Designing a minibinder against a WD40 domain protein from Endozoicomonas

The starting design is a 63-residue minibinder that lays its first strand alongside a strand of the target and rests its first helix on the adjoining sheet. The target is the anaphase-promoting complex subunit 4 WD40 domain-containing protein from Endozoicomonas sp. 8E, possibly just one domain of it.

Target sequence: MVRKNTIHENNVASAALSAEACHLLTGSRDNTAKIYRHMADGSWETITTIPHESWVNATVFSLDGEHALTASRDGTAKIYSLGCDGSWSEKACLSHDGWVQSASFSDDGSYVVTAGGHMVKITELKRSDLLPASPLFQRICTIL

Starting design: MTIEIVADDIEAGVLAAKLILKAPPNRRDLTFKVPGRGDGTARVEKTTDEDGRITEAEVIFEN

Predicted complex (target, then binder):
């Protein structure tokens, strides 16, 4: 079942699909971003709501689908990461001195670039203290 | 770790960030193209640690 009012028809300002369409990320004028999981019946289930204090005007997934990035007119960008248990959690909140106008991942996926106001930030995607530091271990979680 | 680039022209700041990320892990002069603006050059100095993580970087636009 497709939920009519969450993706393309109302307050949505941006949308991104992860690799193989496993997850959907929306940014909205209701000051939230949402991450959805693609269910076996073809519907999308909201699994995470990312709060902001103003419009979420840009959303993007990393190429491997393990990171989600939001940019907001509240002057923040947020990085969420997919854990091995399938949950998403906030790993960083990046502050700017104006609307965050753009947000992207580096080509190799190791960095996030955010731009807003008079500042551009390059932020390393650190391996979480709770997650293995080894790229092999993270790849196993991603593949499964 | 976060590297901050202060820019009066935010598009130039984004370009600097992309050049830092593209540059190899030593001092290099890079040529870049800006759509609609032609060619430019920048000096990029980049230091990485043993894991390849960026520890220091500087970009100086020459035109």
């Amino acid at each position: 079942m497709v939920r009519k009012n969450t993706i393309h028809e109302n307050n949505v300002a941006s949308a991104a699909l992860s690799a193989e369409a496993c997850h959907l990320l929306t940014g909205s004028r209701d000051n939230t971003a949402k991450i959805y999981r693609h269910m076996a019946d073809g519907s999308w289930e909201t699994i995470t709501t990312i709060p902001h204090e103003s419009w979420v005007n840009a959303t993007v997934f990393s190429l491997d689908g393990e990171h989600a990035l939001t940019a907001s007119r509240d002057g923040t960008a947020k990085i969420y990461s997919l854990g091995c248990d399938g949950s998403w959690s906030e790993k960083a909140c990046l502050s700017h001195d104006g609307w965050v106008q753009s947000a992207s991942f580096s080509d190799d996926g190791s960095y996030v670039v955010t731009a807003g106001g008079h500042m551009v930030k390059i932020t390393e995607l650190k391996r979480s203290d709770l997650l293995p530091a080894s790229p092999l271990f993270q790849r196993i979680c991603t593949i499964l | 770790m976060t590297i901050e680039i202060v820019a009066d022209d935010i598009e130039a700041g984004v370009l600097a960030a992309k050049l830092i990320l593209k540059a190899p892990p030593n001092r290099r002069d890079l040529t870049f193209k800006v759509p609609g603006r032609g060619d430019g050059t920048a000096r990029v100095e980049k230091t990485t640690d043993e894991d390849g993580r960026i520890t220091e970087a500087e970009v100086i636009f020459e035109n």

The binder's Met1, Ile3, Ile5 and Ala7 form backbone hydrogen bonds with the target's Glu124, Ile122, Val120 and His118, respectively. Binder Glu4 and Arg53 add salt bridges to target Lys121 and Glu124, while the helix covers a largely hydrophobic surface running from target Ala115 to Tyr111.

All structures and outcomes here come from computed predictions of the interface, not from measurements. Each design makes swaps in the parent, the best binder so far, and replaces it only by coming out ahead.

What does I3A/I5E/L21R/I54F do to the complex?

Prediction: The design comes out behind, with no reliable pose. Binder Ile5 and Leu21 lie against target Val120 and Tyr111 in the parent, so placing charges at these hydrophobic contacts is a plausible cause.

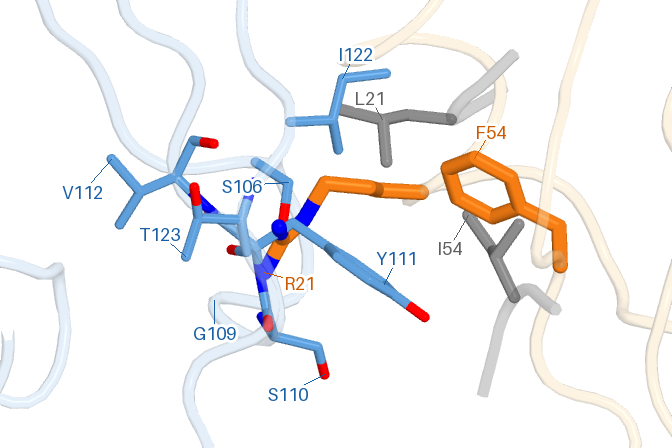
L21R and I54F on the parent's pose near target Tyr111 and Ile122, with old side chains gray, new ones orange and target residues blue. In every panel, a dashed line is a polar contact in that particular model; the description keeps to bonds found in a majority of the models.

How does I3M/E4V/A7K fare?

Prediction: Predicted binding is weaker, and the binder's placement is uncertain. Valine cannot keep Glu4's salt bridge to target Lys121, and the other swaps alter residues that pair with the target's backbone. Any of them could contribute.

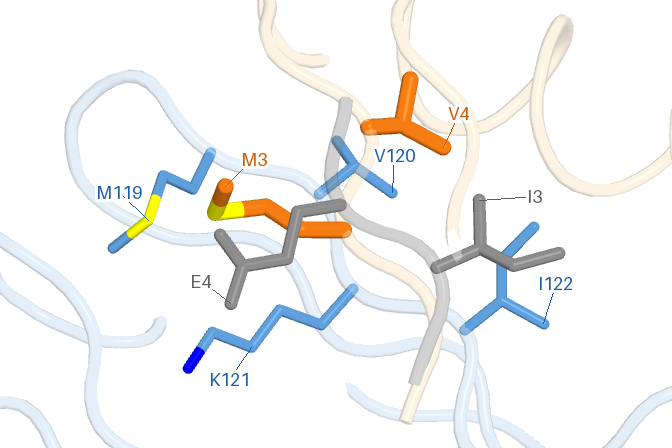
E4V and I3M beside target Met119, Lys121 and Ile122.

What happens with V14Y/V44A?

Prediction: The pair is predicted to improve binding, and this design becomes the parent. On the binder's helix, Val14 only grazes the target, whereas Tyr14 lies against target Ser102, Ala103, Val113 and Ala115 and hydrogen-bonds to Ser104. These small side chains seem to leave room for a ring with a polar tip. Binder Ile10 and Ile20 lose their contacts with target Val120 and Ile122. Position 44 has no lasting contact before or after, making tyrosine the likelier contributor.

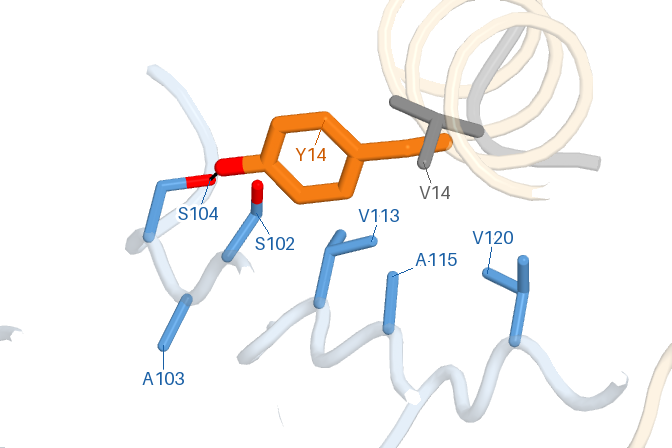
V14Y among target Ser102, Ser104, Val113 and Ala115.

What about E4T alone?

Prediction: Predicted binding is about the same, so the parent stays. Binder Thr4 still touches target Met119 and Lys121, with a hydrogen bond to the lysine replacing the salt bridge. The charge appears dispensable when a polar, strand-friendly residue takes its place.

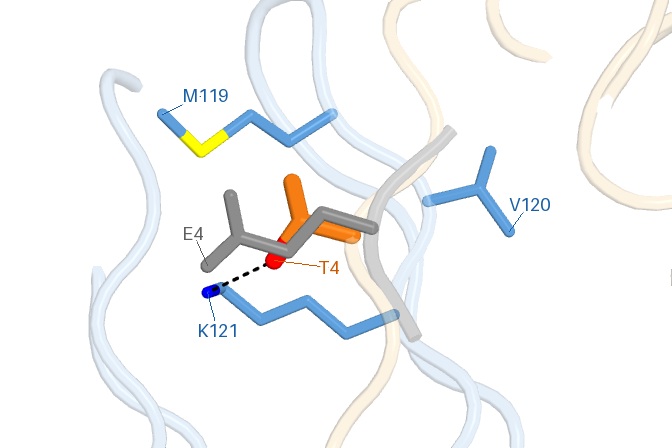
E4T next to target Met119 and Lys121.

Where does D8E/I10V/K18H/R53L land?

Prediction: It comes out level with the parent. Binder Val10 covers less of the target's turn around Gly117, Glu8 has no lasting contact, and His18 gains a hydrogen bond to target Ser104. Binder Leu53 trades the salt bridge with target Glu124 for contact with Tyr111, which binder Ile54 releases. Gains and losses may cancel.

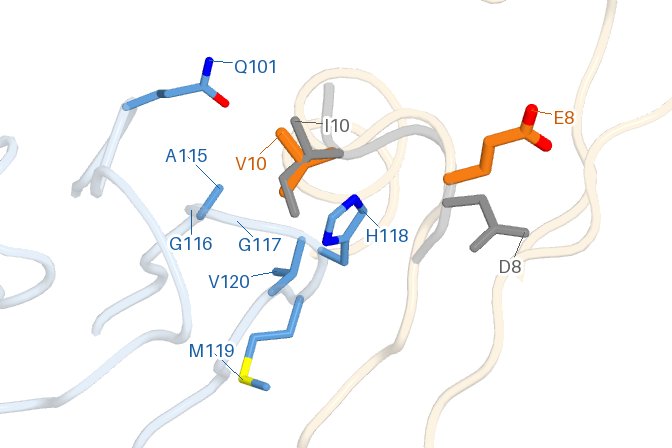
I10V and D8E by target Ala115, Gly116 and His118.

What follows from T2I/E4R/Y14V/A44V?

Prediction: The design is predicted to bind far worse, and no dependable pose emerges. It removes the binder's Tyr14 ring and the Thr2 hydroxyl, both on residues that hydrogen-bond to the target. Binder Arg4 may also repel target Lys121.

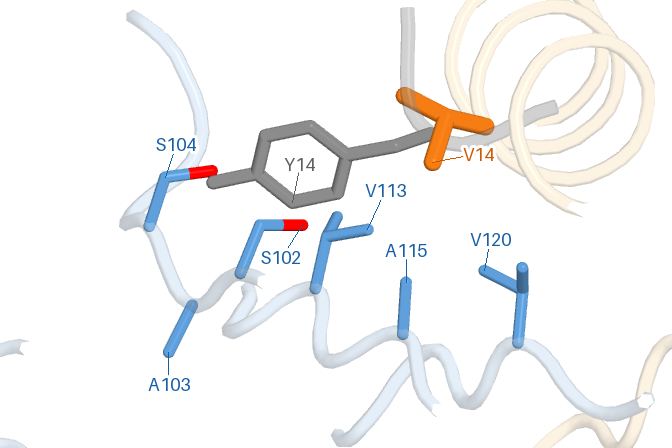
Y14V facing target Ser102, Ser104 and Val113.

How does M1V/A7S/Y14Q compare?

Prediction: These swaps are predicted to impair binding. Binder positions 1 and 7 keep their backbone bonds. Binder Gln14 hydrogen-bonds to target Ser102 and touches Ala115, but lacks tyrosine's broad coverage, probably the main loss. The pose shifts, and packing regained by binder Ile10, Ile20 and Arg53 does not compensate.

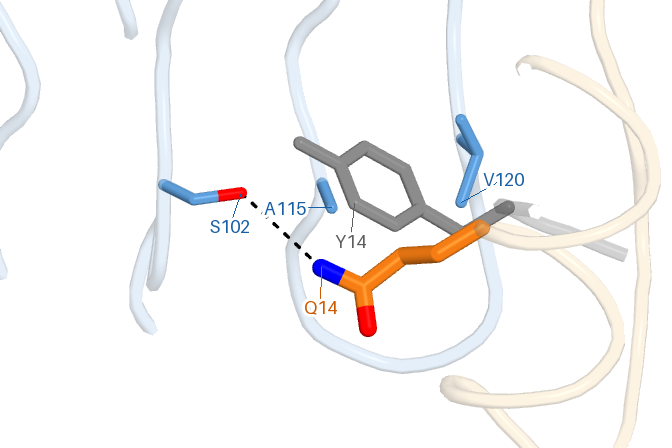
Y14Q near target Ser102, Ala115 and Val120, with the parent laid onto the new pose.

What should we expect of T2E/V6E/I10A/G13A?

Prediction: Computed binding hardly changes. Binder Glu2 exchanges a hydrogen bond to target Thr123 for a salt bridge to Lys121. Binder Ala10 only skims the target's turn, while its neighbor Glu11 gains a hydrogen bond to target Ser102. Binder positions 6 and 13 remain marginal contacts.

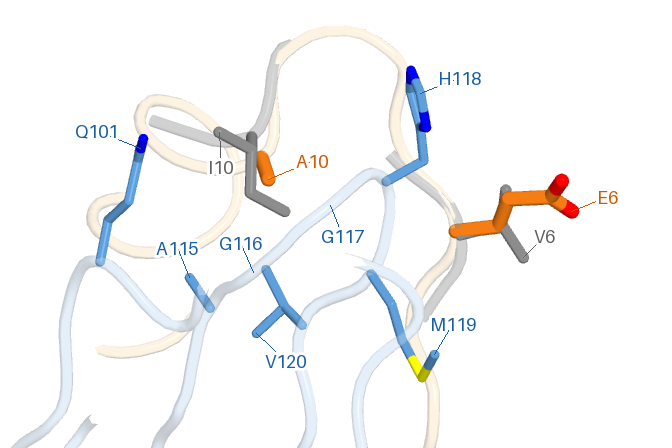
I10A and V6E around target Ala115, His118 and Met119.

And I10A by itself?

Prediction: It ties with the parent. Binder Ala10 keeps target Ala115 and Gly116 but gives up Gly117 through Met119, while binder Lys18 gains hydrogen bonds to target Ser104 and the Phe105 backbone. Bulk at position 10 seems unnecessary.

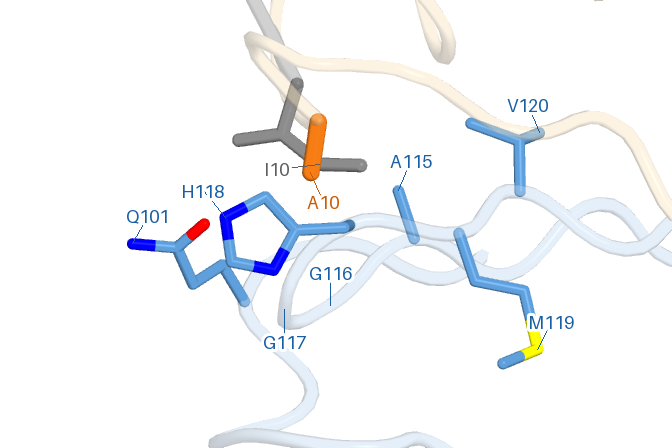
I10A beside target Ala115 through Val120.

What is the effect of M1I/I5R/G52W?

Prediction: Predicted binding is much weaker, without a trustworthy pose. Binder Arg5 brings a long, charged side chain opposite target Val120, and Trp52 replaces a flexible loop glycine near target Tyr111. Either might disturb the fit.

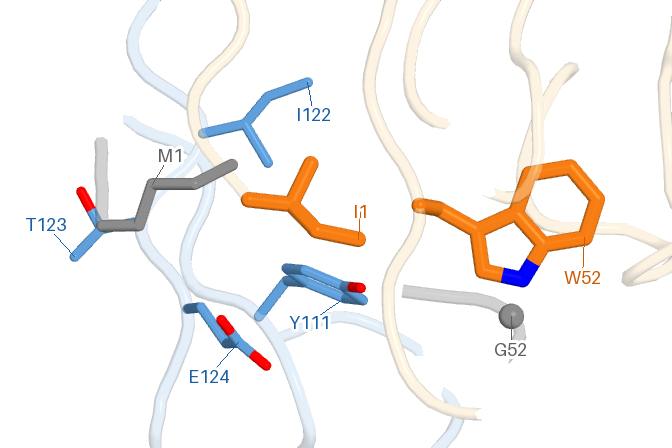
M1I and G52W on the parent's pose near target Tyr111 and Glu124.

How does E4T/I10A/L21I turn out?

Prediction: It is predicted to bind better and becomes the parent. Binder Thr4 again hydrogen-bonds to target Lys121, Ala10 retains only target Gly116, and Glu11 gains a bond to target Ser102. Binder Ile21 touches target Tyr111 and Ile122, as leucine does. Since the first two swaps are neutral individually, isoleucine's shape may suit this hydrophobic patch better, though the swaps could also act together.

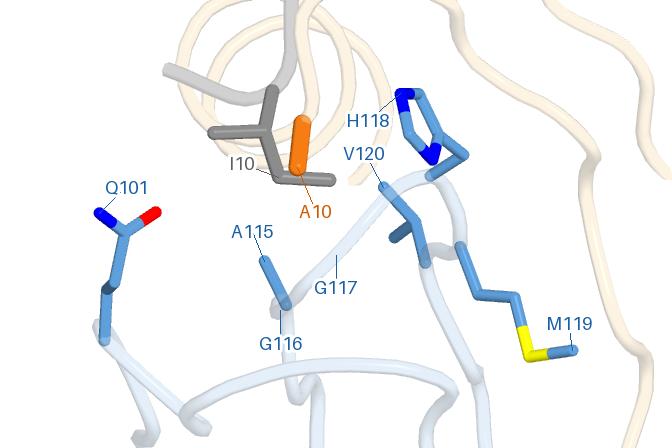
I10A near target Ala115, Gly116 and Gly117.

What does L15Y/G38P/G40R/I60V bring?

Prediction: The set is predicted to stabilize the complex and is carried forward. None of these positions holds a target contact before or after, although binder Ile21 now reaches target Ser106. An effect through the binder's own fold is possible, but the contacts do not settle the cause.

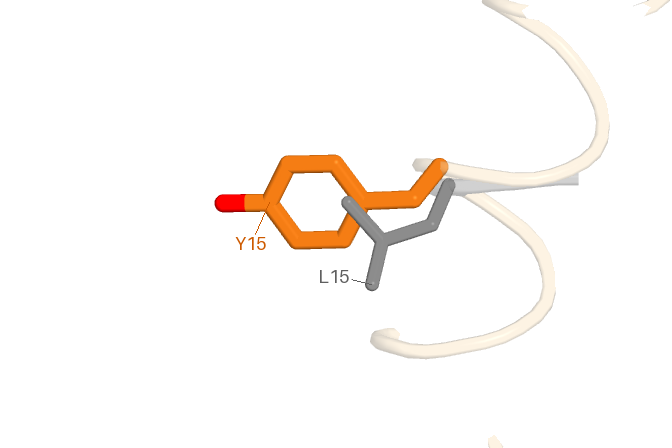
L15Y, with no target residue close enough to draw.

Where does T2V/I21L/G52K stand?

Prediction: It falls behind the parent. Binder Val2 still packs against the target but cannot make threonine's hydrogen bond to Thr123 there. Binder Leu21 loses target Ser106, and Lys52, like glycine, only brushes target Tyr111. This fits a preference for Ile21 without isolating it.

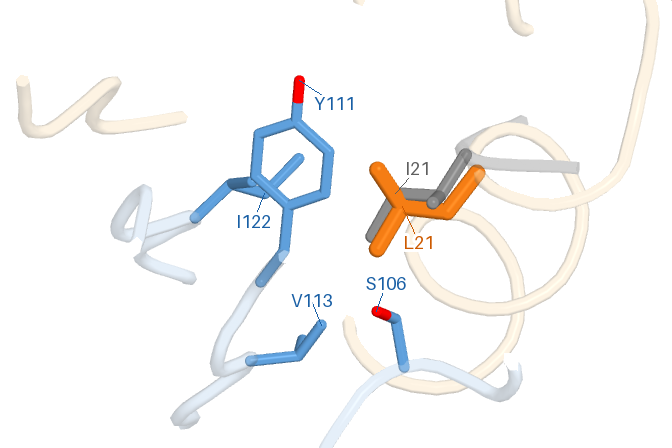
I21L among target Ser106, Tyr111 and Ile122.

What comes of I5Y/G13V/I21L?

Prediction: The swaps are predicted to destabilize the complex greatly, leaving no reliable pose. Binder positions 5 and 13 both lie near target Val120 in the parent, so enlarging them together may overcrowd that spot.

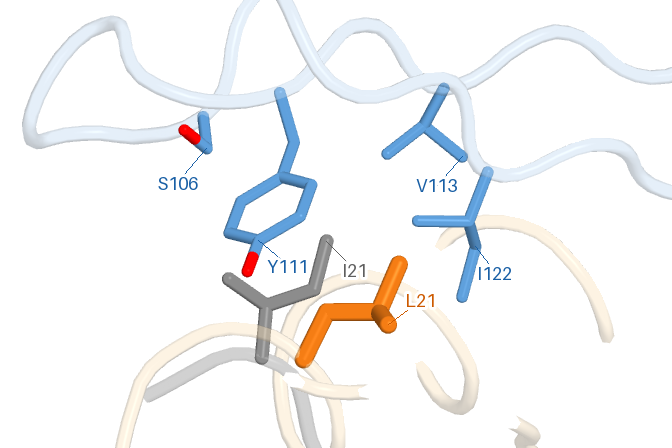
I21L on the parent's pose beside target Tyr111, Val113 and Ile122.

How does the complex respond to I3L/I5F/A10L/K22N?

Prediction: The design comes out far behind. The backbone pairing survives, and binder Phe5 and Leu10 actually touch more of the target, adding Ile122 and Gln101 there, among others. However, binder Asn22 replaces a salt bridge to target Asp107 with packing and a bond to its backbone, and binder Lys18 loses its hydrogen bond to target Ser104. Those losses or strain from added bulk may matter, but the contacts do not clearly explain so large a drop.

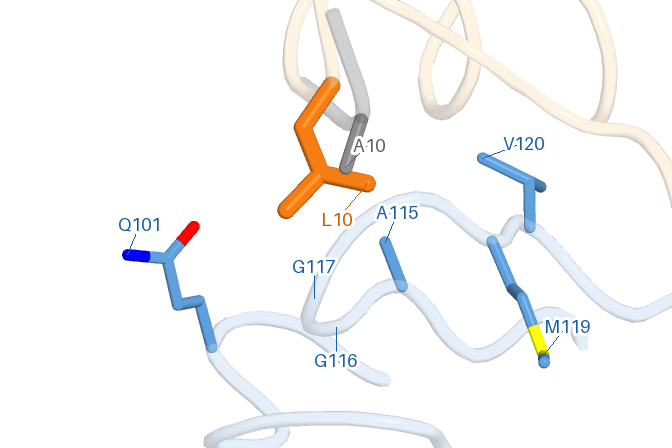
A10L by target Gln101, Ala115 and Gly116.

What does Y14V do alone?

Prediction: Predicted binding is far weaker. Binder Val14 keeps only target Val113, losing the rest of the ring's packing and the bond to Ser104. Binder Ala10 also leaves target Gly116, though Ile5 gains target Ile122. This single swap isolates tyrosine's importance, probably because valine is too short to span the patch and has no hydroxyl.

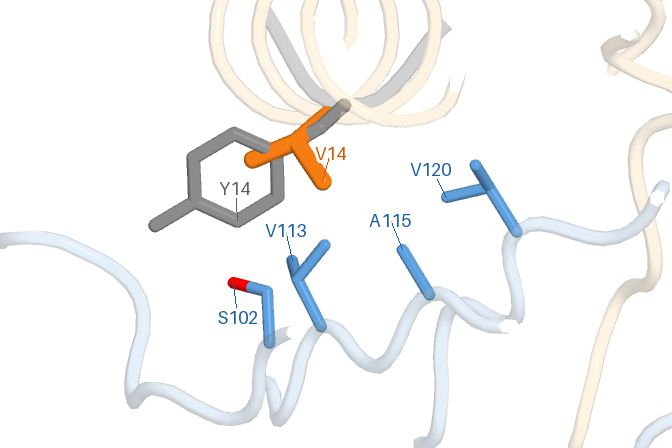
Y14V near target Ser102, Val113 and Ala115, with the parent laid onto the new pose.

What about P25R, in a binder loop?

Prediction: Predicted binding is stronger, and the swap is kept. Neither proline nor arginine makes lasting contact with the target. Binder Ile5 gains target Ile122 while Ile21 loses target Ser106, which offers no clear explanation.

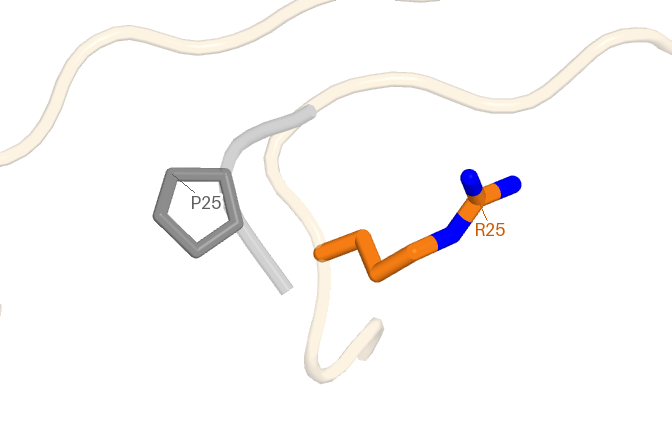
P25R with the parent laid onto the new pose and no target residue near enough to draw.

How does T2K/I5L/G13F/Y14L fare?

Prediction: It is predicted to bind much worse and cannot be placed reliably. Binder Leu14 lacks tyrosine's ring and hydroxyl, Phe13 may crowd target Val120, and Lys2 may repel target Lys121.

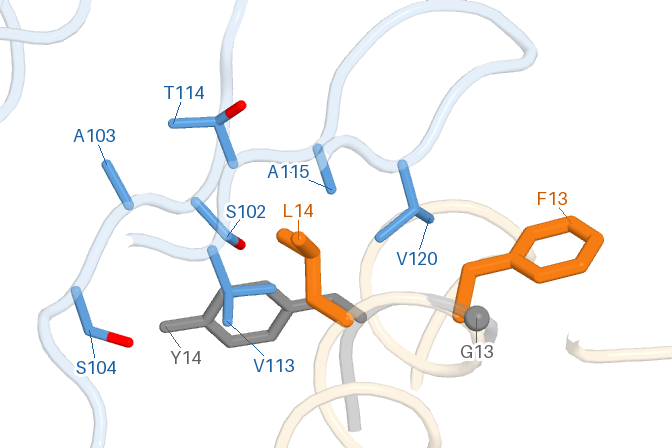
Y14L and G13F on the parent's pose near target Ser104, Val113 and Val120.

The best design overall carries E4T/I10A/V14Y/L15Y/L21I/P25R/G38P/G40R/V44A/I60V. It is predicted to bind far better than the start, with a confidently modelled interface.

Final design: MTITIVADDAEAGYYAAKLIIKAPRNRRDLTFKVPGRPDRTARAEKTTDEDGRITEAEVVFEN

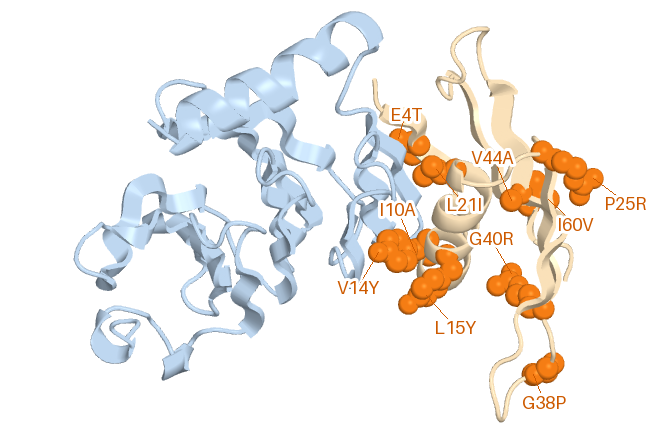
The whole final complex, with the target pale blue, the binder pale orange and side chains that differ from the start as orange spheres.

What, then, does this target want? The predictions favor a binder whose positions 1, 3, 5 and 7 pair with the target's backbone from Glu124 to His118. Along that strand, they favor isoleucine at 5 against target Val120 and Ile122, and polar partners for target Lys121 and Thr123 at 2 and 4, where threonine serves and glutamate appears tolerated.

On the helix, the clearest preference is tyrosine at 14, covering the target's small side chains and bonding to its Ser104. Alanine suffices at 10, and isoleucine seems to suit 21, against target Tyr111 and Ile122. The favored design also keeps binder Lys18, Lys22, Arg53 and Ile54 against target Ser104, Asp107, Glu124 and Tyr111, respectively.

The predictions argue against replacing the binder's Tyr14. Less firmly, because the evidence comes from combined swaps, they disfavor charged or aromatic residues at 5, anything larger than alanine at 13, and positive charges facing target Lys121.